Target, phage baseplate assembly protein V from Paracoccaceae: MAELERRLANLVRFATITEVDPAAAEAKVTFGGETESAWLRFSTARAGGARIWSPPVPGEQVVILSPMGDTGQGVIIGSLPSDAYPAPSSDGGTYRIDMPGGVSISVVGGSISVTAPGNIIVNGDVVANGISLTRHVHGGVSSGGSQTSGPVG

Starting binder, an 88-residue helical minibinder: SRRPDFDDALRQLRAIEAEFRADPEMRRLAQLAQRIVRFLKNFVARPGMSEEAYQLIARTVSQLLRDVQEVAADPEVAAHAARRRAAS

The predicted pose of the binder on its target:
């Protein structure tokens, strides 16, 4: 009974990330004691034809699934908001990605908002209303101190 | 449901939870099984899951189901339930 209870208790557990090895897609956790786990694989939202890379960071609260109750063979399958890393929004109608350093992407109210203190780097083109950022031209130009007309495509 | 194997696994887990709950001496096992059931219900309801993510999770849930079934079929658990029926 006690061993069976321990095995069931370990099938699904909360844990806190202590170390991350991004190259291996693995992390260590603690279940509340001083002992760290073995290296455990962490899941991503997509890992097939489409791939999303969002590794956990130390201090993040996660869920561990441990087949047969063996936490040494557990898989990190998800992340939970916590006091250390609270949810970025309380609005269920918002899709939002926040990163350290003030970067955010937000979709709400028919708009996409991007905030980046650094650059948005595009290896390609940006097309707005059929006008290419990299290929547009200006009409009504002559040599001088005047500004051009708006872009045309 | 678009995931009949997942729904079936969830139904089987709920049935095992109920069997544990019917026996006061298995109260701790019932509480642990209930936690697993609640987790899986909430996890399945997450929006935006791809087909690949569903397949990964379905395999993991099948392993969890087998683990819970193995606990429920353990001779100590079965013998305990038989003693309870005989003693009632």
């Amino acid at each position: 009974m006690a061993e069976l209870e321990r095995r069931l208790a370990n099938l699904v557990r909360f844990a806190t990330i202590t170390e991350v090895d991004p190259a291996a897609a693995e992390a260590k956790v603690t279940f509340g004691g001083e002992t760290e786990s073995a290296w455990l694989r962490f899941s991503t939202a997509r890992a097939g034809g489409a791939r999303i890379w969002s590794p956990p960071v130390p201090g993040e609260q996660v869920v561990i699934l441990s087949p047969m109750g063996d936490t040494g063979q557990g898989v990190i399958i998800g992340s939970l908001p916590s006091d250390a890393y609270p949810a970025p929004s309380s609005d269920g109608g918002t899709y939002r990605i926040d990163m350290p350093g003030g970067v955010s992407i937000s979709v709400v109210g028919g708009s996409i908002s991007v905030t980046a203190p650094g650059n948005i780097i595009v290896n390609g083109d940006v097309v707005a209303n059929g006008i290419s950022l990299t290929r547009h031209v200006h009409g009504g130009v002559s040599s001088g101190g005047s500004q051009t007309s708006g872009p045309v495509g | 449901s678009r995931r009949p194997d997942f729904d079936d696994a969830l139904r089987q887990l709920r049935a095992i939870e109920a069997e544990f709950r019917a026996d006061p001496e298995m109260r701790r096992l019932a509480q642990l099984a209930q936690r697993i059931v609640r987790f899986l219900k909430n996890f399945v309801a997450r929006p935006g899951m791809s087909e690949e993510a569903y397949q990964l999770i379905a395999r993991t849930v099948s392993q969890l189901l087998r683990d819970v079934q193995e606990v429920a079929a353990d001779p100590e658990v079965a013998a305990h339930a038989a003693r309870r029926r005989a003693a009632s």

The site ran from the target's N-terminal helix (L4, E5, R7, L8, L11) onto a hydrophobic patch of strands (V12, V63, L65, I77). The starting binder covered it mainly with helices 2 and 3, while the beginning of helix 4 reached target M1. Every structure and outcome here was computed, and none was measured. Each mutant was made from the baseline, the best design up to that point, and compared with it.

## Mutant 1: E76D

Binder E76, in helix 4, lay against target M1 and hydrogen-bonded to its backbone. In the E76D variant, the predicted interaction with the target was weakened, and the substitution was dropped. The binder could no longer be placed reliably. Aspartate keeps the charge but is one methylene shorter, so it may have fallen short of M1.

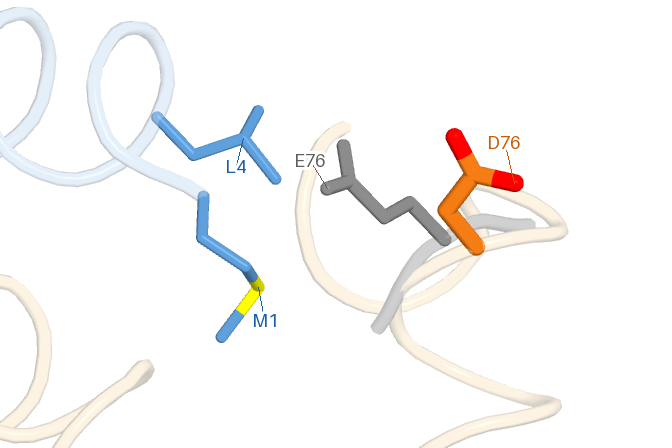
E76D near target M1 and L4, overlaid on the baseline pose, with the old side chain gray, the new one orange and target residues blue. Here and below, any dashes link polar atoms that lie close in one sampled model; the text goes by what most predictions agree on, which may be fewer bonds.

## Mutant 2: M49V and A53V

Neither binder M49, in the loop before helix 3, nor A53, within that helix, had a stable contact with the target. Owing to M49V and A53V, the complex was predicted to weaken, and the baseline stayed. No dependable pose emerged, and the contacts did not explain why.

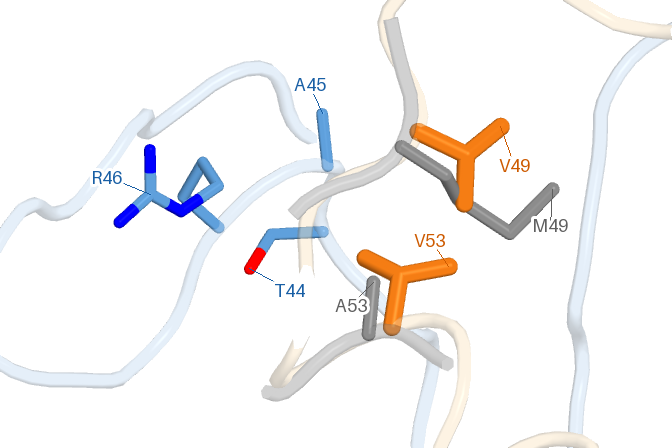
A53V and M49V overlaid on the baseline pose, with target T44, A45 and R46.

## Mutant 3: L29H and E52Q

Binder L29, in helix 2, rested on target L4, E5 and L8, while binder E52, in helix 3, formed a salt bridge with target R46. Under L29H and E52Q, the modelled interface became weaker, and neither was kept. The binder's position was uncertain. A polar histidine probably suited the leucine-rich surface poorly, and glutamine removed the charge behind the salt bridge. Either could have been responsible.

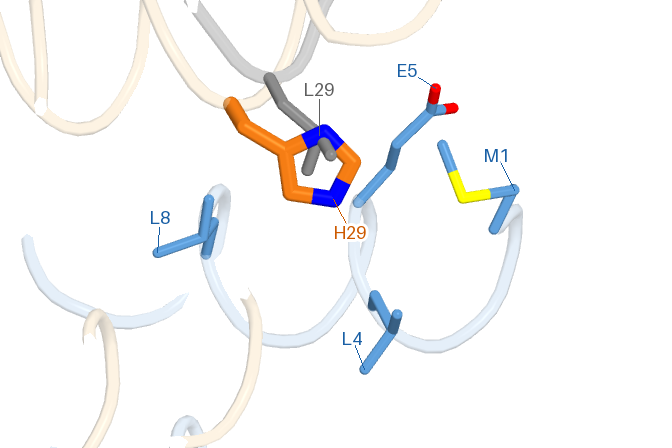
L29H overlaid on the baseline pose, with target M1, L4, E5 and L8.

## Mutant 4: L29M and V68A

Binder L29 again started against target L4, E5 and L8, and V68, in helix 3, grazed target L8 and L11. When the binder carried L29M and V68A, its predicted affinity fell, so the baseline stood. There was no trustworthy pose to inspect. Methionine is hydrophobic but more flexible than leucine, and alanine is smaller than valine, so the fit around the target helix may have loosened.

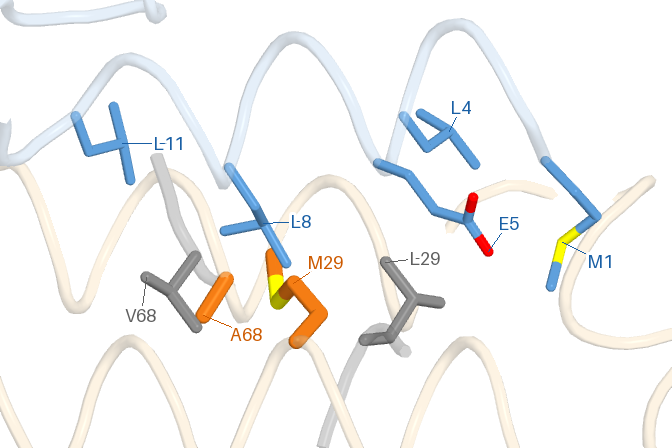
L29M and V68A overlaid on the baseline pose, with target M1, L4, E5, L8 and L11.

## Mutant 5: Q63E and A78R

Binder Q63, in helix 3, brushed target P67, and A78, in helix 4, had no lasting contact. In the Q63E and A78R variant, the computed interaction was strengthened, and this became the baseline.

Neither new residue engaged the target steadily, but the pose shifted. Binder E25 gained packing on target M1, F39 on F14, and L40 on V12. Binder R28 and L32 lost their packing on target E5, and L32 also left A9. The benefit may have come from seating helix 2 more fully on the strands, though how the new charges would cause that was unclear.

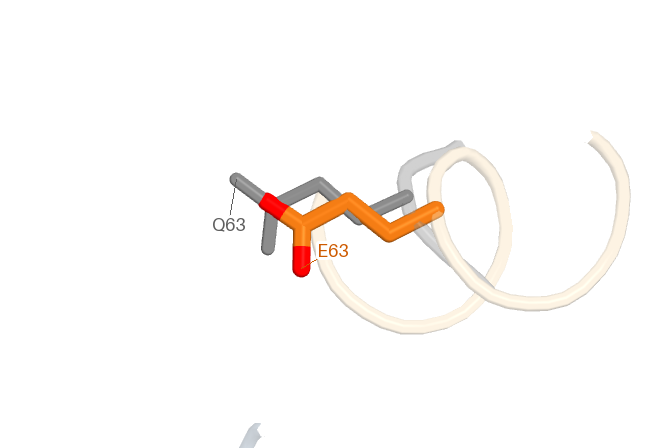
Q63E with the old binder overlaid on the new pose, and no target residue near enough to draw.

## Mutant 6: L40V and G48K

Binder L40, in helix 2, sat on target V12, and loop residue G48 lightly touched target A45. Owing to L40V and G48K, the modelled complex weakened sharply, and both were discarded. No reliable pose was found. The shorter valine may have failed to reach V12, or the loop may have needed a backbone shape that glycine adopts more easily than lysine.

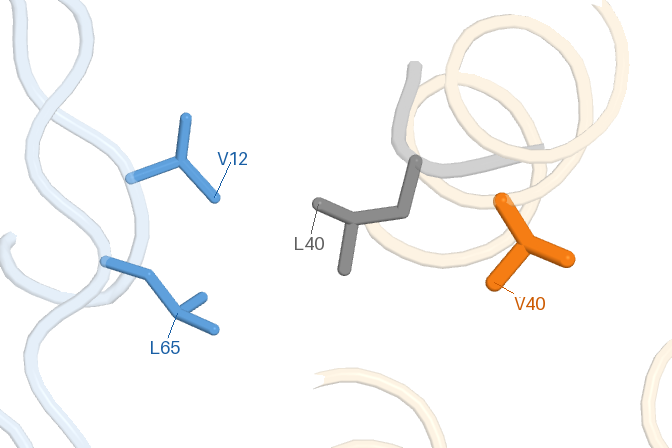
L40V overlaid on the baseline pose, with target V12 and L65.

## Mutant 7: F39Q, E52S and V68I

Binder F39, in helix 2, covered target V12, F14 and V63. Binder E52 by now only skimmed target R41, and V68 skimmed target L4. Under F39Q, E52S and V68I, the predicted interface became weaker, leaving the baseline unchanged.

Q39 and S52 held no steady contacts, I68 still just reached target L4, and binder L29 picked up target M1. The likeliest cost was trading an aromatic ring for a polar amide over a hydrophobic patch, although F39Q was not tried alone.

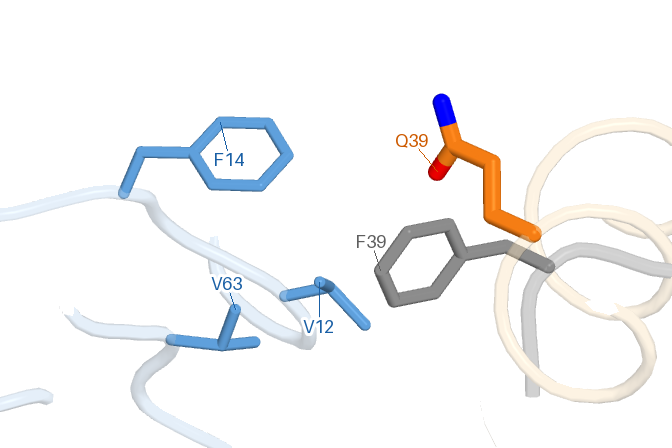
F39Q with target V12, F14 and V63.

## Mutant 8: F39H and L56V

Binder F39 lay across target V12, F14 and V63, and L56, in helix 3, leaned on target L65. With the binder carrying F39H and L56V, its expected affinity fell steeply, and the pair was dropped. The pose was unreliable. Histidine keeps a ring but is smaller and more polar, and valine shortens leucine's reach, so both helices may have lost their grip on the strands.

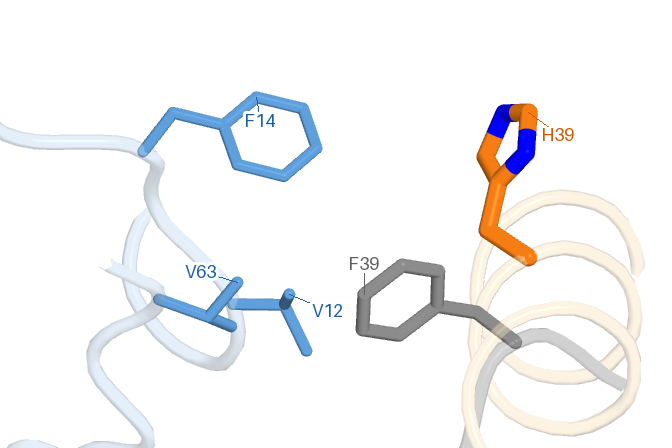
F39H with target V12, F14 and V63.

## Mutant 9: S50K and D67G

Binder S50, in the loop, packed against target A45. Binder D67, in helix 3, lay on target L4 and formed a salt bridge with target R7. In the S50K and D67G variant, the predicted interaction was greatly weakened, and the baseline remained.

The binder had no well-defined placement. Glycine removed the charge partner for R7 and tends to destabilize helices. Lysine may also have been crowded at A45 or repelled by nearby target R41.

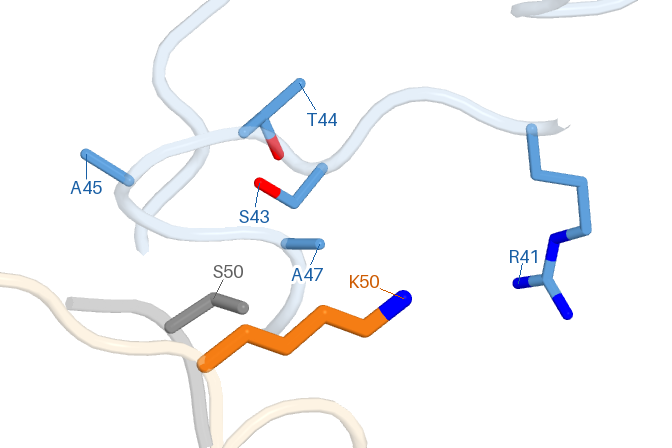
S50K with target R41, S43, T44, A45 and A47.

## Mutant 10: P4F

Binder P4, in the N-terminal loop, made no consistent contact with the target. Owing to P4F, the complex was predicted to strengthen, and the substitution joined the baseline. F4 did not engage the target either, but binder L40 gained packing on target L65. Any effect was presumably indirect, perhaps through the binder's own fold.

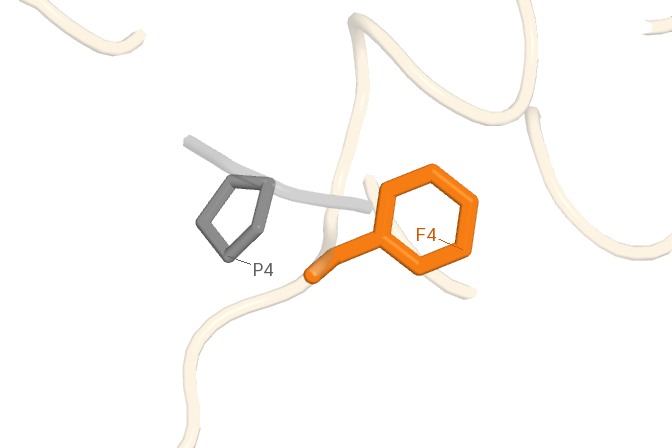
P4F with the old binder overlaid on the new pose, and no target residue within drawing range.

## Mutant 11: A53V and T60S

In binder helix 3, A53 grazed target S43, and T60 packed against target L11, L65 and P67. Under A53V and T60S, the computed interface became stronger, and both were carried forward.

V53 now rested on target I77, while S60 kept only target L11. Binder I36 lost its packing on target L11, and L40 lost L65. Valine's added bulk plausibly helped at I77, and the smaller serine may have let the helix settle. However, A53V had also been part of the weaker mutant 2, so any benefit seemed to depend on the accompanying substitutions or the shifted pose.

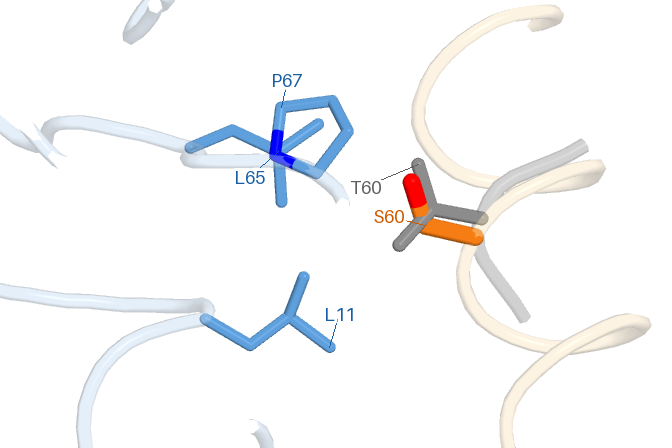
T60S with target L11, L65 and P67.

## Mutant 12: R28Q and R46L

Binder R28, in helix 2, was in marginal contact with target E5, and binder R46, in the loop, hydrogen-bonded to the backbone of target S79. When the binder carried R28Q and R46L, its predicted affinity dropped sharply, and neither was retained. No convincing pose remained. Leucine's side chain cannot form a hydrogen bond, and glutamine offers no positive charge to E5, so polar anchors at both ends of the site may have been lost.

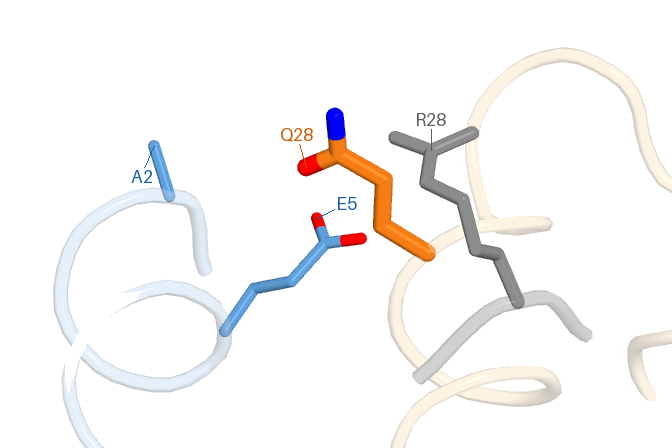
R28Q overlaid on the baseline pose, with target A2 and E5.

## Mutant 13: A9V, M49V and H80R

Binder A9, in helix 1, and H80, in helix 4, had no regular contact with the target, while M49 brushed target A45. In the A9V, M49V and H80R variant, the modelled interaction was strengthened, giving a new baseline.

Neither valine engaged the target steadily. R80 just reached target M1, and binder V77 gained packing on it. Better coverage of M1 may have helped, but no single substitution could be credited, and M49V had also appeared in the weaker mutant 2.

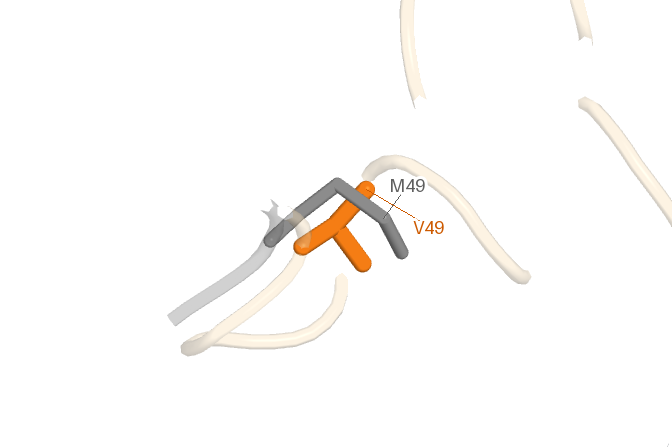
M49V, with no target residue close enough to show.

## Mutant 14: L29A and F39L

Binder L29 sat against target M1, L4 and E5, and F39 against target V12, F14 and V63. Owing to L29A and F39L, the predicted complex weakened severely, and the baseline was kept.

A29 only grazed target M1, L4 and L8, and L39 only grazed V12. Binder V68 and V71 gained packing on target L4, but D67 lost it. Binder F43 came off target V63, and a salt bridge between binder R28 and target E5 disappeared. Both replacements were nonpolar but smaller, which suggested that size and shape mattered as well as hydrophobicity.

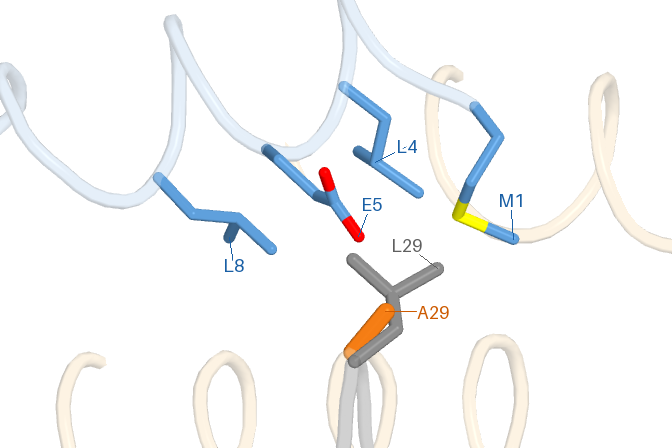
L29A with target M1, L4, E5 and L8.

## Mutant 15: F43Q and L56Y

Binder F43, in helix 2, covered target V63, I77 and G78, and binder L56 lay on target L65 and V75. Under F43Q and L56Y, the computed interface became much weaker, and both were rejected. The pose could not be established. Glutamine likely covered the hydrophobic strands poorly, and tyrosine may have been too bulky. Together with mutant 8, this hinted that position 56 suited a leucine-sized residue, though neither substitution there was isolated.

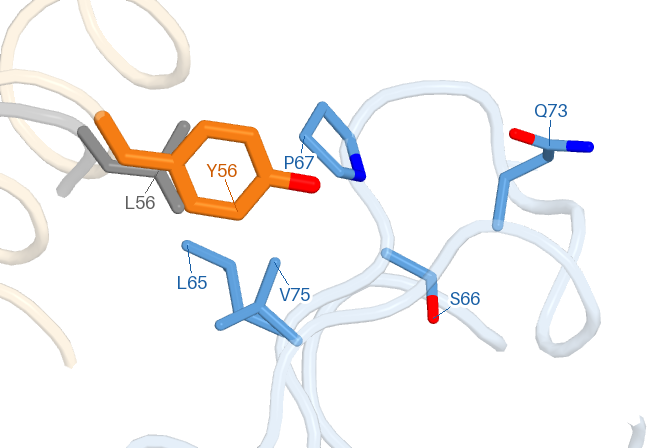
L56Y with target L65, S66, P67, Q73 and V75.

## Best design

Mutant 13 was the best design overall: SRRFDFDDVLRQLRAIEAEFRADPEMRRLAQLAQRIVRFLKNFVARPGVSEEVYQLIARSVSELLRDVQEVAADPEVRARAARRRAAS

It carried P4F, A9V, M49V, A53V, T60S, Q63E, A78R and H80R. Its predicted binding was far better than that of the starting design, and its interface was modelled with confidence.

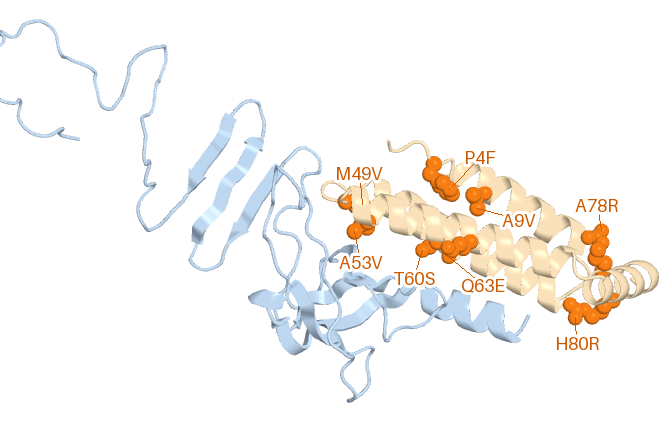
The final complex, with the target pale blue, the binder pale orange and side chains that differ from the start as orange spheres.

## What the predictions favored

On the target's strands, the predictions favored large hydrophobic side chains: binder F39 over target V12, F14 and V63, and F43 over V63, I77 and G78. Aliphatic residues filled in around them, with binder L40 on target V12, L56 on L65 and V75, and V53 and I57 on I77. At the target's N-terminus, binder L29 lay on target M1, L4 and E5, while L32, I36 and L64 covered L8. Binder E25, M26, V71 and V77 surrounded target M1.

Complementary polar groups lined the rim. Binder R28 paired with target E5, D67 with R7, and E52 with R41, while binder R46 hydrogen-bonded to the backbone of target S79.

The predictions disfavored mutants that shrank the main hydrophobic residues, made them polar or removed the rim charges, as well as swaps as conservative as E76D. Most substitutions were tried in combination, so these preferences remained inferences. Gains came mostly from positions at or beyond the edge of the interface, with the central leucines and phenylalanines left in place.